Student: What is the target, and where is its site?

Tutor: It is bacterial halohydrin epoxidase A. The site spans helices and loops, mixing charged side chains with prolines and other hydrophobic residues. All structures and binding effects here are computed and would need experiments to confirm them.

Student: The target sequence is: MKIALVTHARHFAGPAAVEALTRDGYTVVCHDATFADAAERQRFESENPGTVALAEQKPERLVDATLQHGEAIDTIVSNDYIPRPMNRLPIEGTSEADIRQVFEALSIFPILLLQSAIAPLRAAGGASVIFITSSVGKKPLAYNPLYGPARAATVALVESAAKTLSRDGILLYAIGPNFFNNPTYFPTSDWENNPELRERVERDVPLGRLGRPDEMGALITFLASRRAAPIVGQFFAFTGGYLP

The starting binder, a nanobody numbered sequentially, is our first template: EVQLVESGGGLVQPGGSLRLSCAASGFTFDYYWMYWVRQAPGKGLEWVATIDNKGDDTYYVDSVKGRFTISRDNAKKSLYLQMNSLRAEDTAVYYCARDDVPSYYPGVDYRRFAYRGQGTLVTVSS

Structure prediction before any mutation:
Amino acid sequence: MKIALVTHARHFAGPAAVEALTRDGYTVVCHDATFADAAERQRFESENPGTVALAEQKPERLVDATLQHGEAIDTIVSNDYIPRPMNRLPIEGTSEADIRQVFEALSIFPILLLQSAIAPLRAAGGASVIFITSSVGKKPLAYNPLYGPARAATVALVESAAKTLSRDGILLYAIGPNFFNNPTYFPTSDWENNPELRERVERDVPLGRLGRPDEMGALITFLASRRAAPIVGQFFAFTGGYLP
Amino acid sequence: EVQLVESGGGLVQPGGSLRLSCAASGFTFDYYWMYWVRQAPGKGLEWVATIDNKGDDTYYVDSVKGRFTISRDNAKKSLYLQMNSLRAEDTAVYYCARDDVPSYYPGVDYRRFAYRGQGTLVTVSS
């Protein structure tokens, strides 16, 4: 039995990861803020056969909670996000509490998740750990002065930690999306209902369209398989060619 | 053509209240996050508050938290700022604003506060 952990399963790349890993024969153990509610866990599991919805919310406890459902974890998808308006918070005037929330969600959470995973993943002979980040972690934008650094921290984590964890068979990857159809940042209704959005994507994105959830899933399952293990510590732009 | 028209400014004593309004036209209002920004005499533009396109999430500059409330009515294409416990430092021209791209287009550079109205003056003086 192959076991995967997917964080924030209802948001961003979570649905793409859950669908692709389930189709690839994983039991997918999911975390989401809504799963504090037992009714939401039951609804998610009934809507997504082959999944387990965890009540656990703390990143440092998710790995142990996942191991209650199998002997080893084969892949972790750290799928971190913040609400869309927070990605544009300015330096000038933003409260310390809001600044801390951005870094907590996008930098601290994935660090604590990885930290808790090292010992059990090493004992099992390795796994893949895939961090869903953002293109702005590599290409800074003028009006993401808090979001950009918070995303860049996780890209740097992947690049640095791979230098020591790869020897344990723990293979780290970052995927940096932009122009990717997802419920948080590029919901389908926005695409279908806004010709201005379509024109801008056709103009600004070399691929000429949004990336699809199944295309994100294909990359996630490829990395989860560890079939190309010399690829480690890499950032994969998933942007249709937008990233320079 | 994008139009934003602010109203509701005036002279008020410290500790007083005002409610600003902004009437929007010429664009799909509920596709955009909306902002209040202000410009005190001799100063640059300062971000005051943000509200997302649905009205679910709000954010404020630290100096107005707990005193100001941003809200919107998408059916009326209107944006509001309730200002309570006003202070002398709140004296400024207040502008309703939006960016030059829809809120759901986050991965590109854009002109922040690209569209603003004429502004409405708020003077807080004893």

What is the outcome of mutating its asparagine 53 to glutamine and aspartate 99 to serine? Asn53 grazes target Arg84, while Asp99, in CDR3, forms a salt bridge with target Arg88.

Tutor: A predicted reduction in binding. Neither new residue keeps a steady contact, and the binder shifts. Losing the salt bridge is a plausible cause.

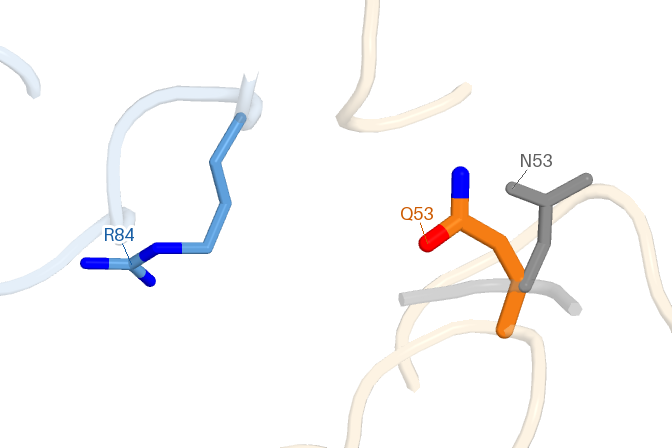
Asparagine 53 to glutamine beside Arg84, with the old side chain gray, the new orange and target residues blue. Dashes in these pictures mark polar contacts in a single prediction; the text counts only contacts that most of the models share.

Student: Assume we change aspartate 100 to lysine, serine 103 to asparagine and valine 108 to aspartate, all in CDR3. Asp100 makes a backbone hydrogen bond to target Arg200, Ser103 brushes target Arg84 and Arg88, and Val108 meets target Phe179. Is binding predicted to drop?

Tutor: Yes, sharply. No reliable pose emerges, so contacts cannot explain it, though target Arg200 might repel the lysine.

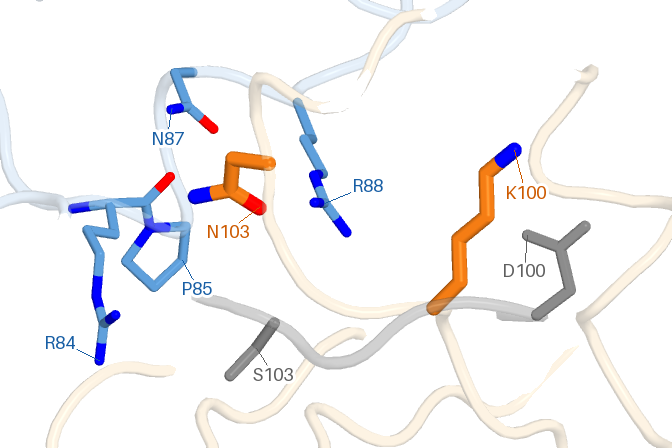
Serine 103 to asparagine and aspartate 100 to lysine, overlaid on the template's pose, with target Arg84 and Arg88.

Student: Do tyrosine 31 to serine, asparagine 53 to glutamate and aspartate 57 to valine push affinity up or down? In CDR1, Tyr31 holds target Asn193 and Asn194; in CDR2, Asn53 and Asp57 skim target Pro83 to Pro85.

Tutor: Down, by prediction. Glu53 pairs with target Arg84, but Ser31 and Val57 make no lasting contact. The lost tyrosine packing and hydrogen bond may outweigh that gain.

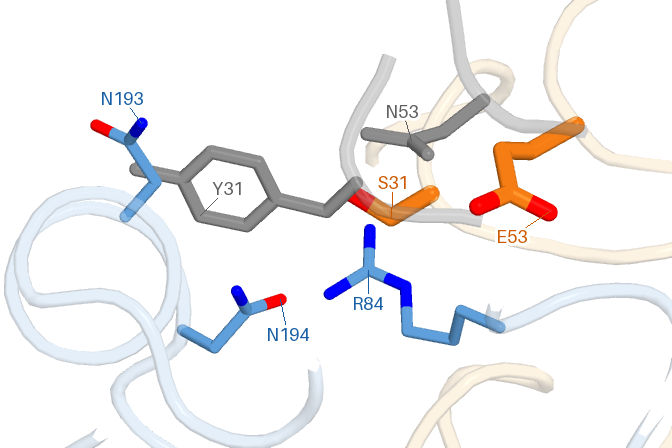
Tyrosine 31 to serine and asparagine 53 to glutamate, with target Arg84, Asn193 and Asn194.

Student: How would you describe the impact of aspartate 99 to glutamine and valine 108 to phenylalanine? The originals contact target Arg88 and Phe179, respectively.

Tutor: Negative, the predictions suggest. Phe108 reaches more of the target, including Val201 and Tyr242, but neutral Gln99 only grazes Arg88. Extra packing apparently fails to replace the charge pair.

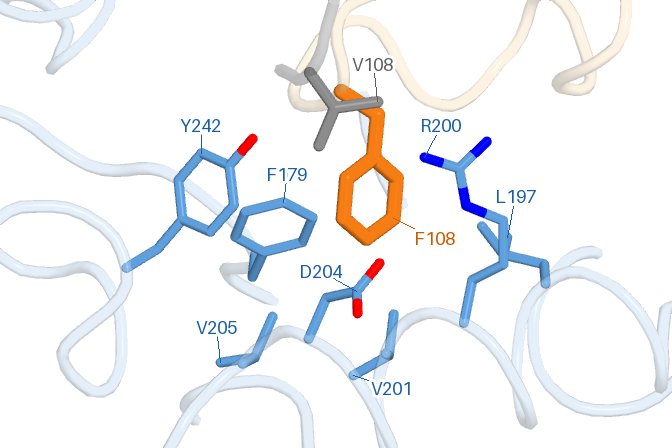
Valine 108 to phenylalanine, with target Phe179, Val201 and Tyr242.

Student: Summarise the consequence of valine 101 to isoleucine and tyrosine 110 to isoleucine. In CDR3, Val101 rests against target Arg200, and Tyr110 against target Arg88 and Tyr143.

Tutor: Essentially unaltered predicted binding, so the template stays. Both isoleucines keep the arginine packing, and Ile101 adds a backbone hydrogen bond to target Arg88, perhaps offsetting lost contact with target Tyr143.

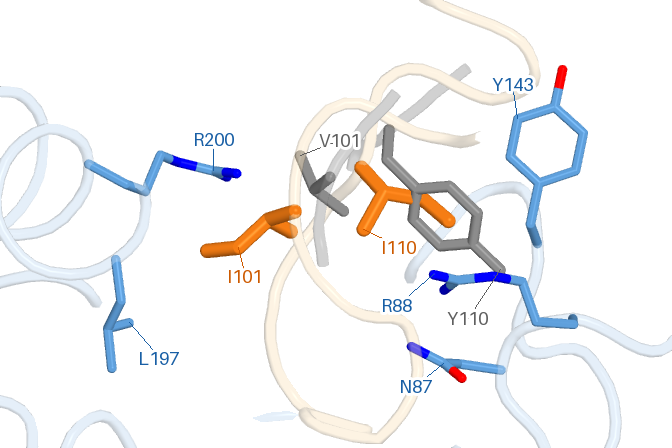
Tyrosine 110 to isoleucine and valine 101 to isoleucine, with target Arg88, Tyr143 and Arg200.

Student: What comes of tryptophan 33 to aspartate, asparagine 53 to leucine and tyrosine 59 to tryptophan? Trp33 covers target Arg84, Pro85 and Arg88, Asn53 grazes that Arg84, and Tyr59 lies on target Pro85, Met86 and Leu89.

Tutor: No meaningful predicted shift, and no new template. Asp33 bridges both arginines, Leu53 meets target Arg84, and Trp59 adds target Pro83. Hydrogen bonds lost by binder Tyr32 and Tyr105 may cancel these gains.

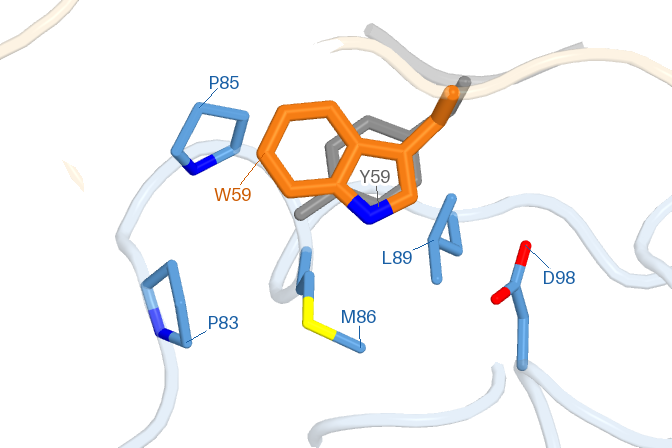
Tyrosine 59 to tryptophan, with target Pro83, Pro85, Met86 and Leu89.

Student: Suppose we change tryptophan 33 to tyrosine, on that same arginine patch, and aspartate 109 to asparagine, against target Leu141. Is binding predicted to drop?

Tutor: Yes, steeply. The mutant cannot be placed with confidence, leaving the cost of these seemingly mild mutations unexplained.

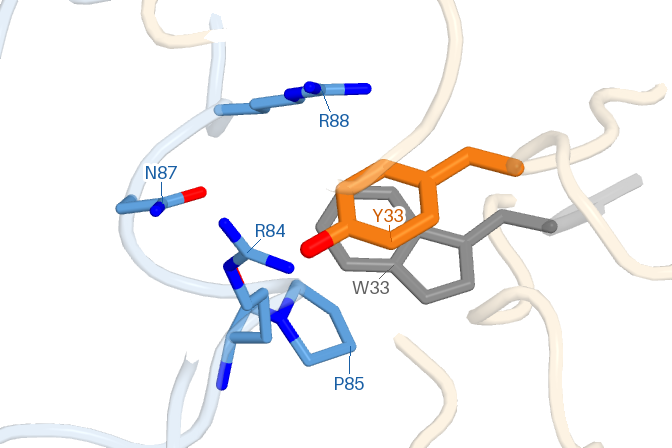
Tryptophan 33 to tyrosine, with target Arg84, Pro85 and Arg88.

Student: Which way does affinity move with just serine 103 to asparagine, near target Arg84 and Arg88, and valine 108 to aspartate, on target Phe179?

Tutor: Up, by prediction, and this becomes the template. Asn103 hydrogen-bonds to target Asp190; Asp108 touches target Leu141 and bonds to the Ala142 backbone. These polar contacts probably help. The earlier mutant containing this pair differs only by Lys100, which implicates that lysine in its steep drop.

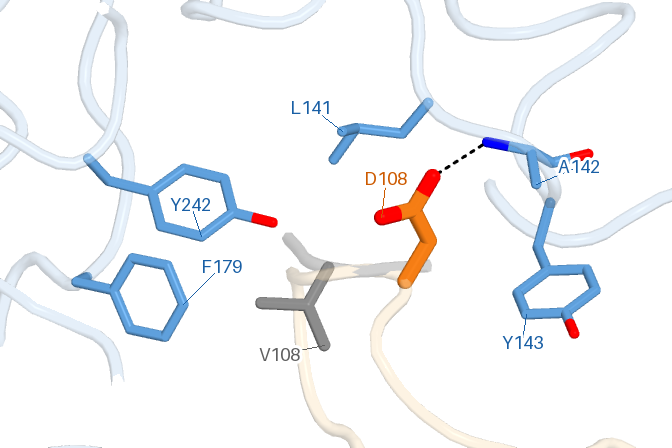
Valine 108 to aspartate, with target Leu141, Ala142 and Phe179.

Student: What impact do tryptophan 33 to isoleucine and tyrosine 110 to phenylalanine have? Trp33 still covers its patch, while Tyr110 hydrogen-bonds to target Arg88 and Tyr143.

Tutor: A positive one is predicted, and both carry forward. Ile33 touches only target Pro85, and Phe110 lies against target Arg88 and Tyr143. Nonpolar packing may suffice here, though binder Tyr104 also gains contacts.

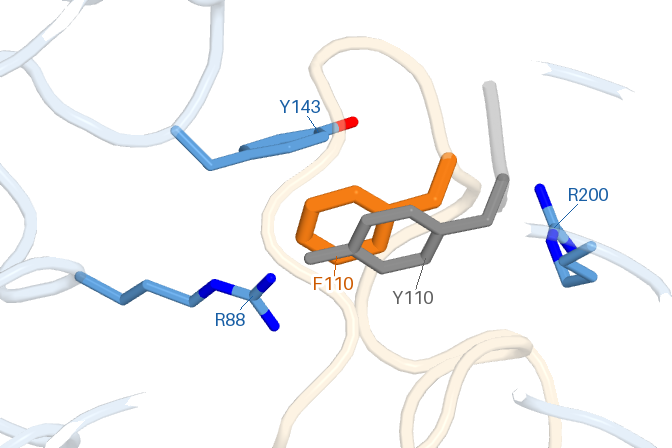
Tyrosine 110 to phenylalanine, with target Arg88 and Tyr143.

Student: Summarise the effect of tyrosine 59 to methionine, proline 106 to tyrosine and glycine 107 to isoleucine. Tyr59 covers target Pro85, Met86 and Leu89; Pro106 meets target Asn178, Phe179 and Phe186; Gly107 skims target Leu141, Phe179 and Tyr242.

Tutor: Reduced predicted binding. The binder repositions, with Met59 on target Pro90, Tyr106 reaching target Tyr147 and Tyr185, and Ile107 on target Tyr242. Replacing proline and glycine with bulky residues may distort CDR3.

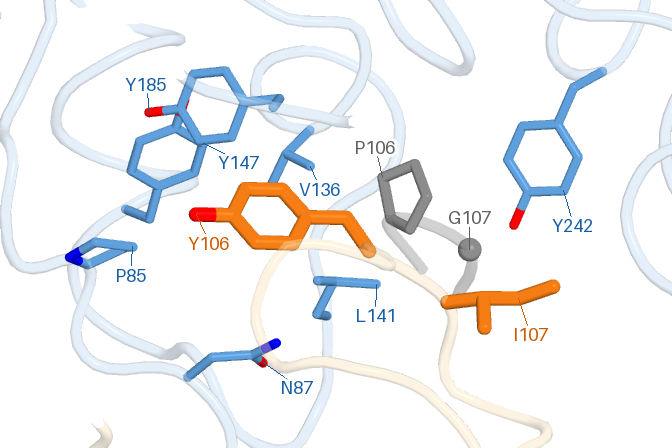
Proline 106 to tyrosine and glycine 107 to isoleucine, with target Tyr147, Tyr185 and Tyr242.

Student: What is the outcome of aspartate 57 to glutamate, arginine 111 to proline and phenylalanine 113 to tyrosine? Asp57 now touches target Pro83 and Pro85; the two CDR3 residues lack steady contacts.

Tutor: A predicted improvement, giving a new template. Glu57 keeps target Pro83, Pro111 brushes target Tyr143, and Tyr113 stays unengaged. The contacts don't explain the gain; proline might stiffen the loop.

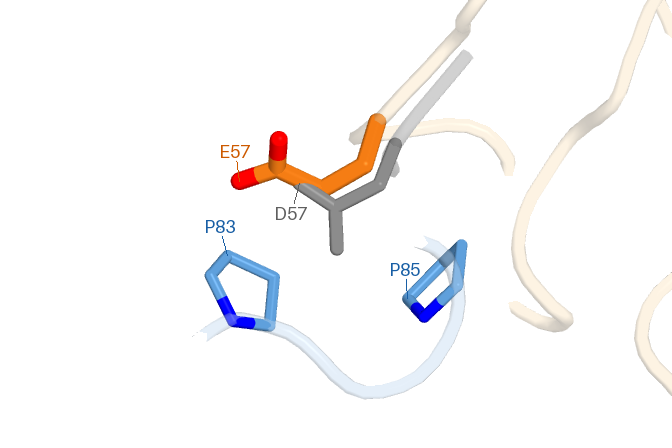
Aspartate 57 to glutamate, with target Pro83 and Pro85.

Student: Assume we introduce tyrosine 59 to tryptophan and aspartate 100 to tyrosine. Tyr59 occupies its hydrophobic patch, and Asp100 now forms a salt bridge with target Arg200. Is binding predicted to drop?

Tutor: Yes. Trp59 adds target Pro83, but Tyr100 only skims target Glu196 and Arg200. Since Trp59 appears earlier in a neutral mutant, the lost bridge is the likelier cause.

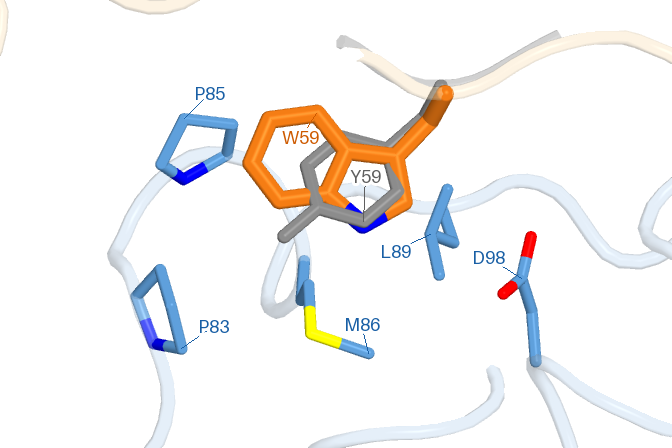
Tyrosine 59 to tryptophan, with target Pro83, Pro85, Met86 and Leu89.

Student: Do isoleucine 33 to leucine, tyrosine 35 to phenylalanine and tyrosine 115 to lysine raise or lower affinity? Ile33 meets target Arg84 and Pro85, Tyr35 grazes target Arg88, and Tyr115 hydrogen-bonds to target Arg200.

Tutor: They are expected to lower it. Leu33 keeps only target Pro85, and the other two disengage. Trading an arginine's hydrogen-bond partner for a positive charge may contribute.

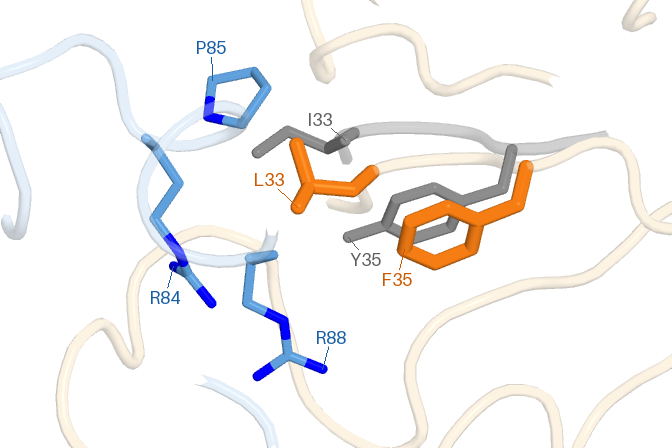
Isoleucine 33 to leucine and tyrosine 35 to phenylalanine, with target Arg84, Pro85 and Arg88.

Student: How would you describe the impact of arginine 98 to serine, aspartate 100 to glutamine and tyrosine 104 to arginine? Arg98 pairs with target Glu196, Asp100 with target Arg200, and Tyr104 brushes target Arg88.

Tutor: Negative, as modelled. Both salt bridges vanish, Arg104 sits near target Arg200, and the binder moves. Poorer charge matching is the likely reason.

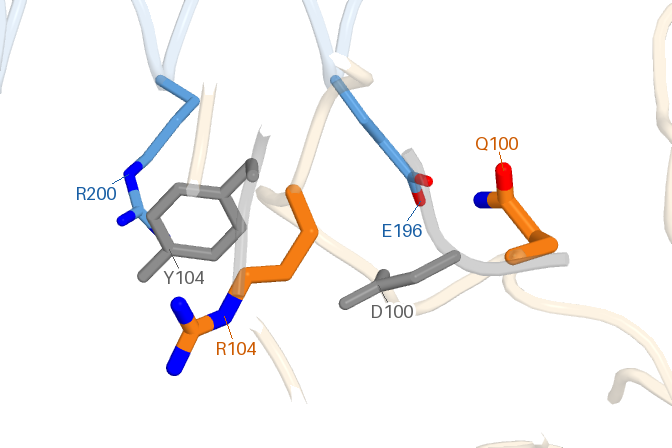
Tyrosine 104 to arginine and aspartate 100 to glutamine, with target Glu196 and Arg200 and the template overlaid on the mutant's pose.

Student: Which design is best overall?

Tutor: The template carrying Ile33, Glu57, Asn103, Asp108, Phe110, Pro111 and Tyr113, which has a confident pose and is predicted to bind far better than the start: EVQLVESGGGLVQPGGSLRLSCAASGFTFDYYIMYWVRQAPGKGLEWVATIDNKGDETYYVDSVKGRFTISRDNAKKSLYLQMNSLRAEDTAVYYCARDDVPNYYPGDDFPRYAYRGQGTLVTVSS

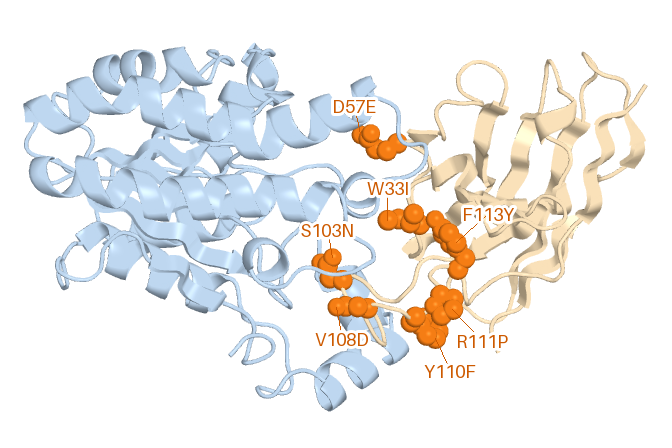
The final complex, with the target pale blue, the binder pale orange and mutated side chains as orange spheres.

Student: What does this target want from a binder?

Tutor: The predictions favor matched charges: binder Arg98, Asp99 and Asp100 opposite target Glu196, Arg88 and Arg200, respectively. They also favor binder tyrosines at 31 and 115 for hydrogen bonds, and an aromatic ring at 59 over target Pro85, Met86 and Leu89. Polar Asn103 with Asp108, nonpolar Ile33 with Phe110, and Glu57 with Pro111 and Tyr113 help as groups, without individual credit.

They argue against removing the acids at binder positions 99 and 100, crowding 106 and 107 with bulky side chains, and especially placing positive charge near target Arg200.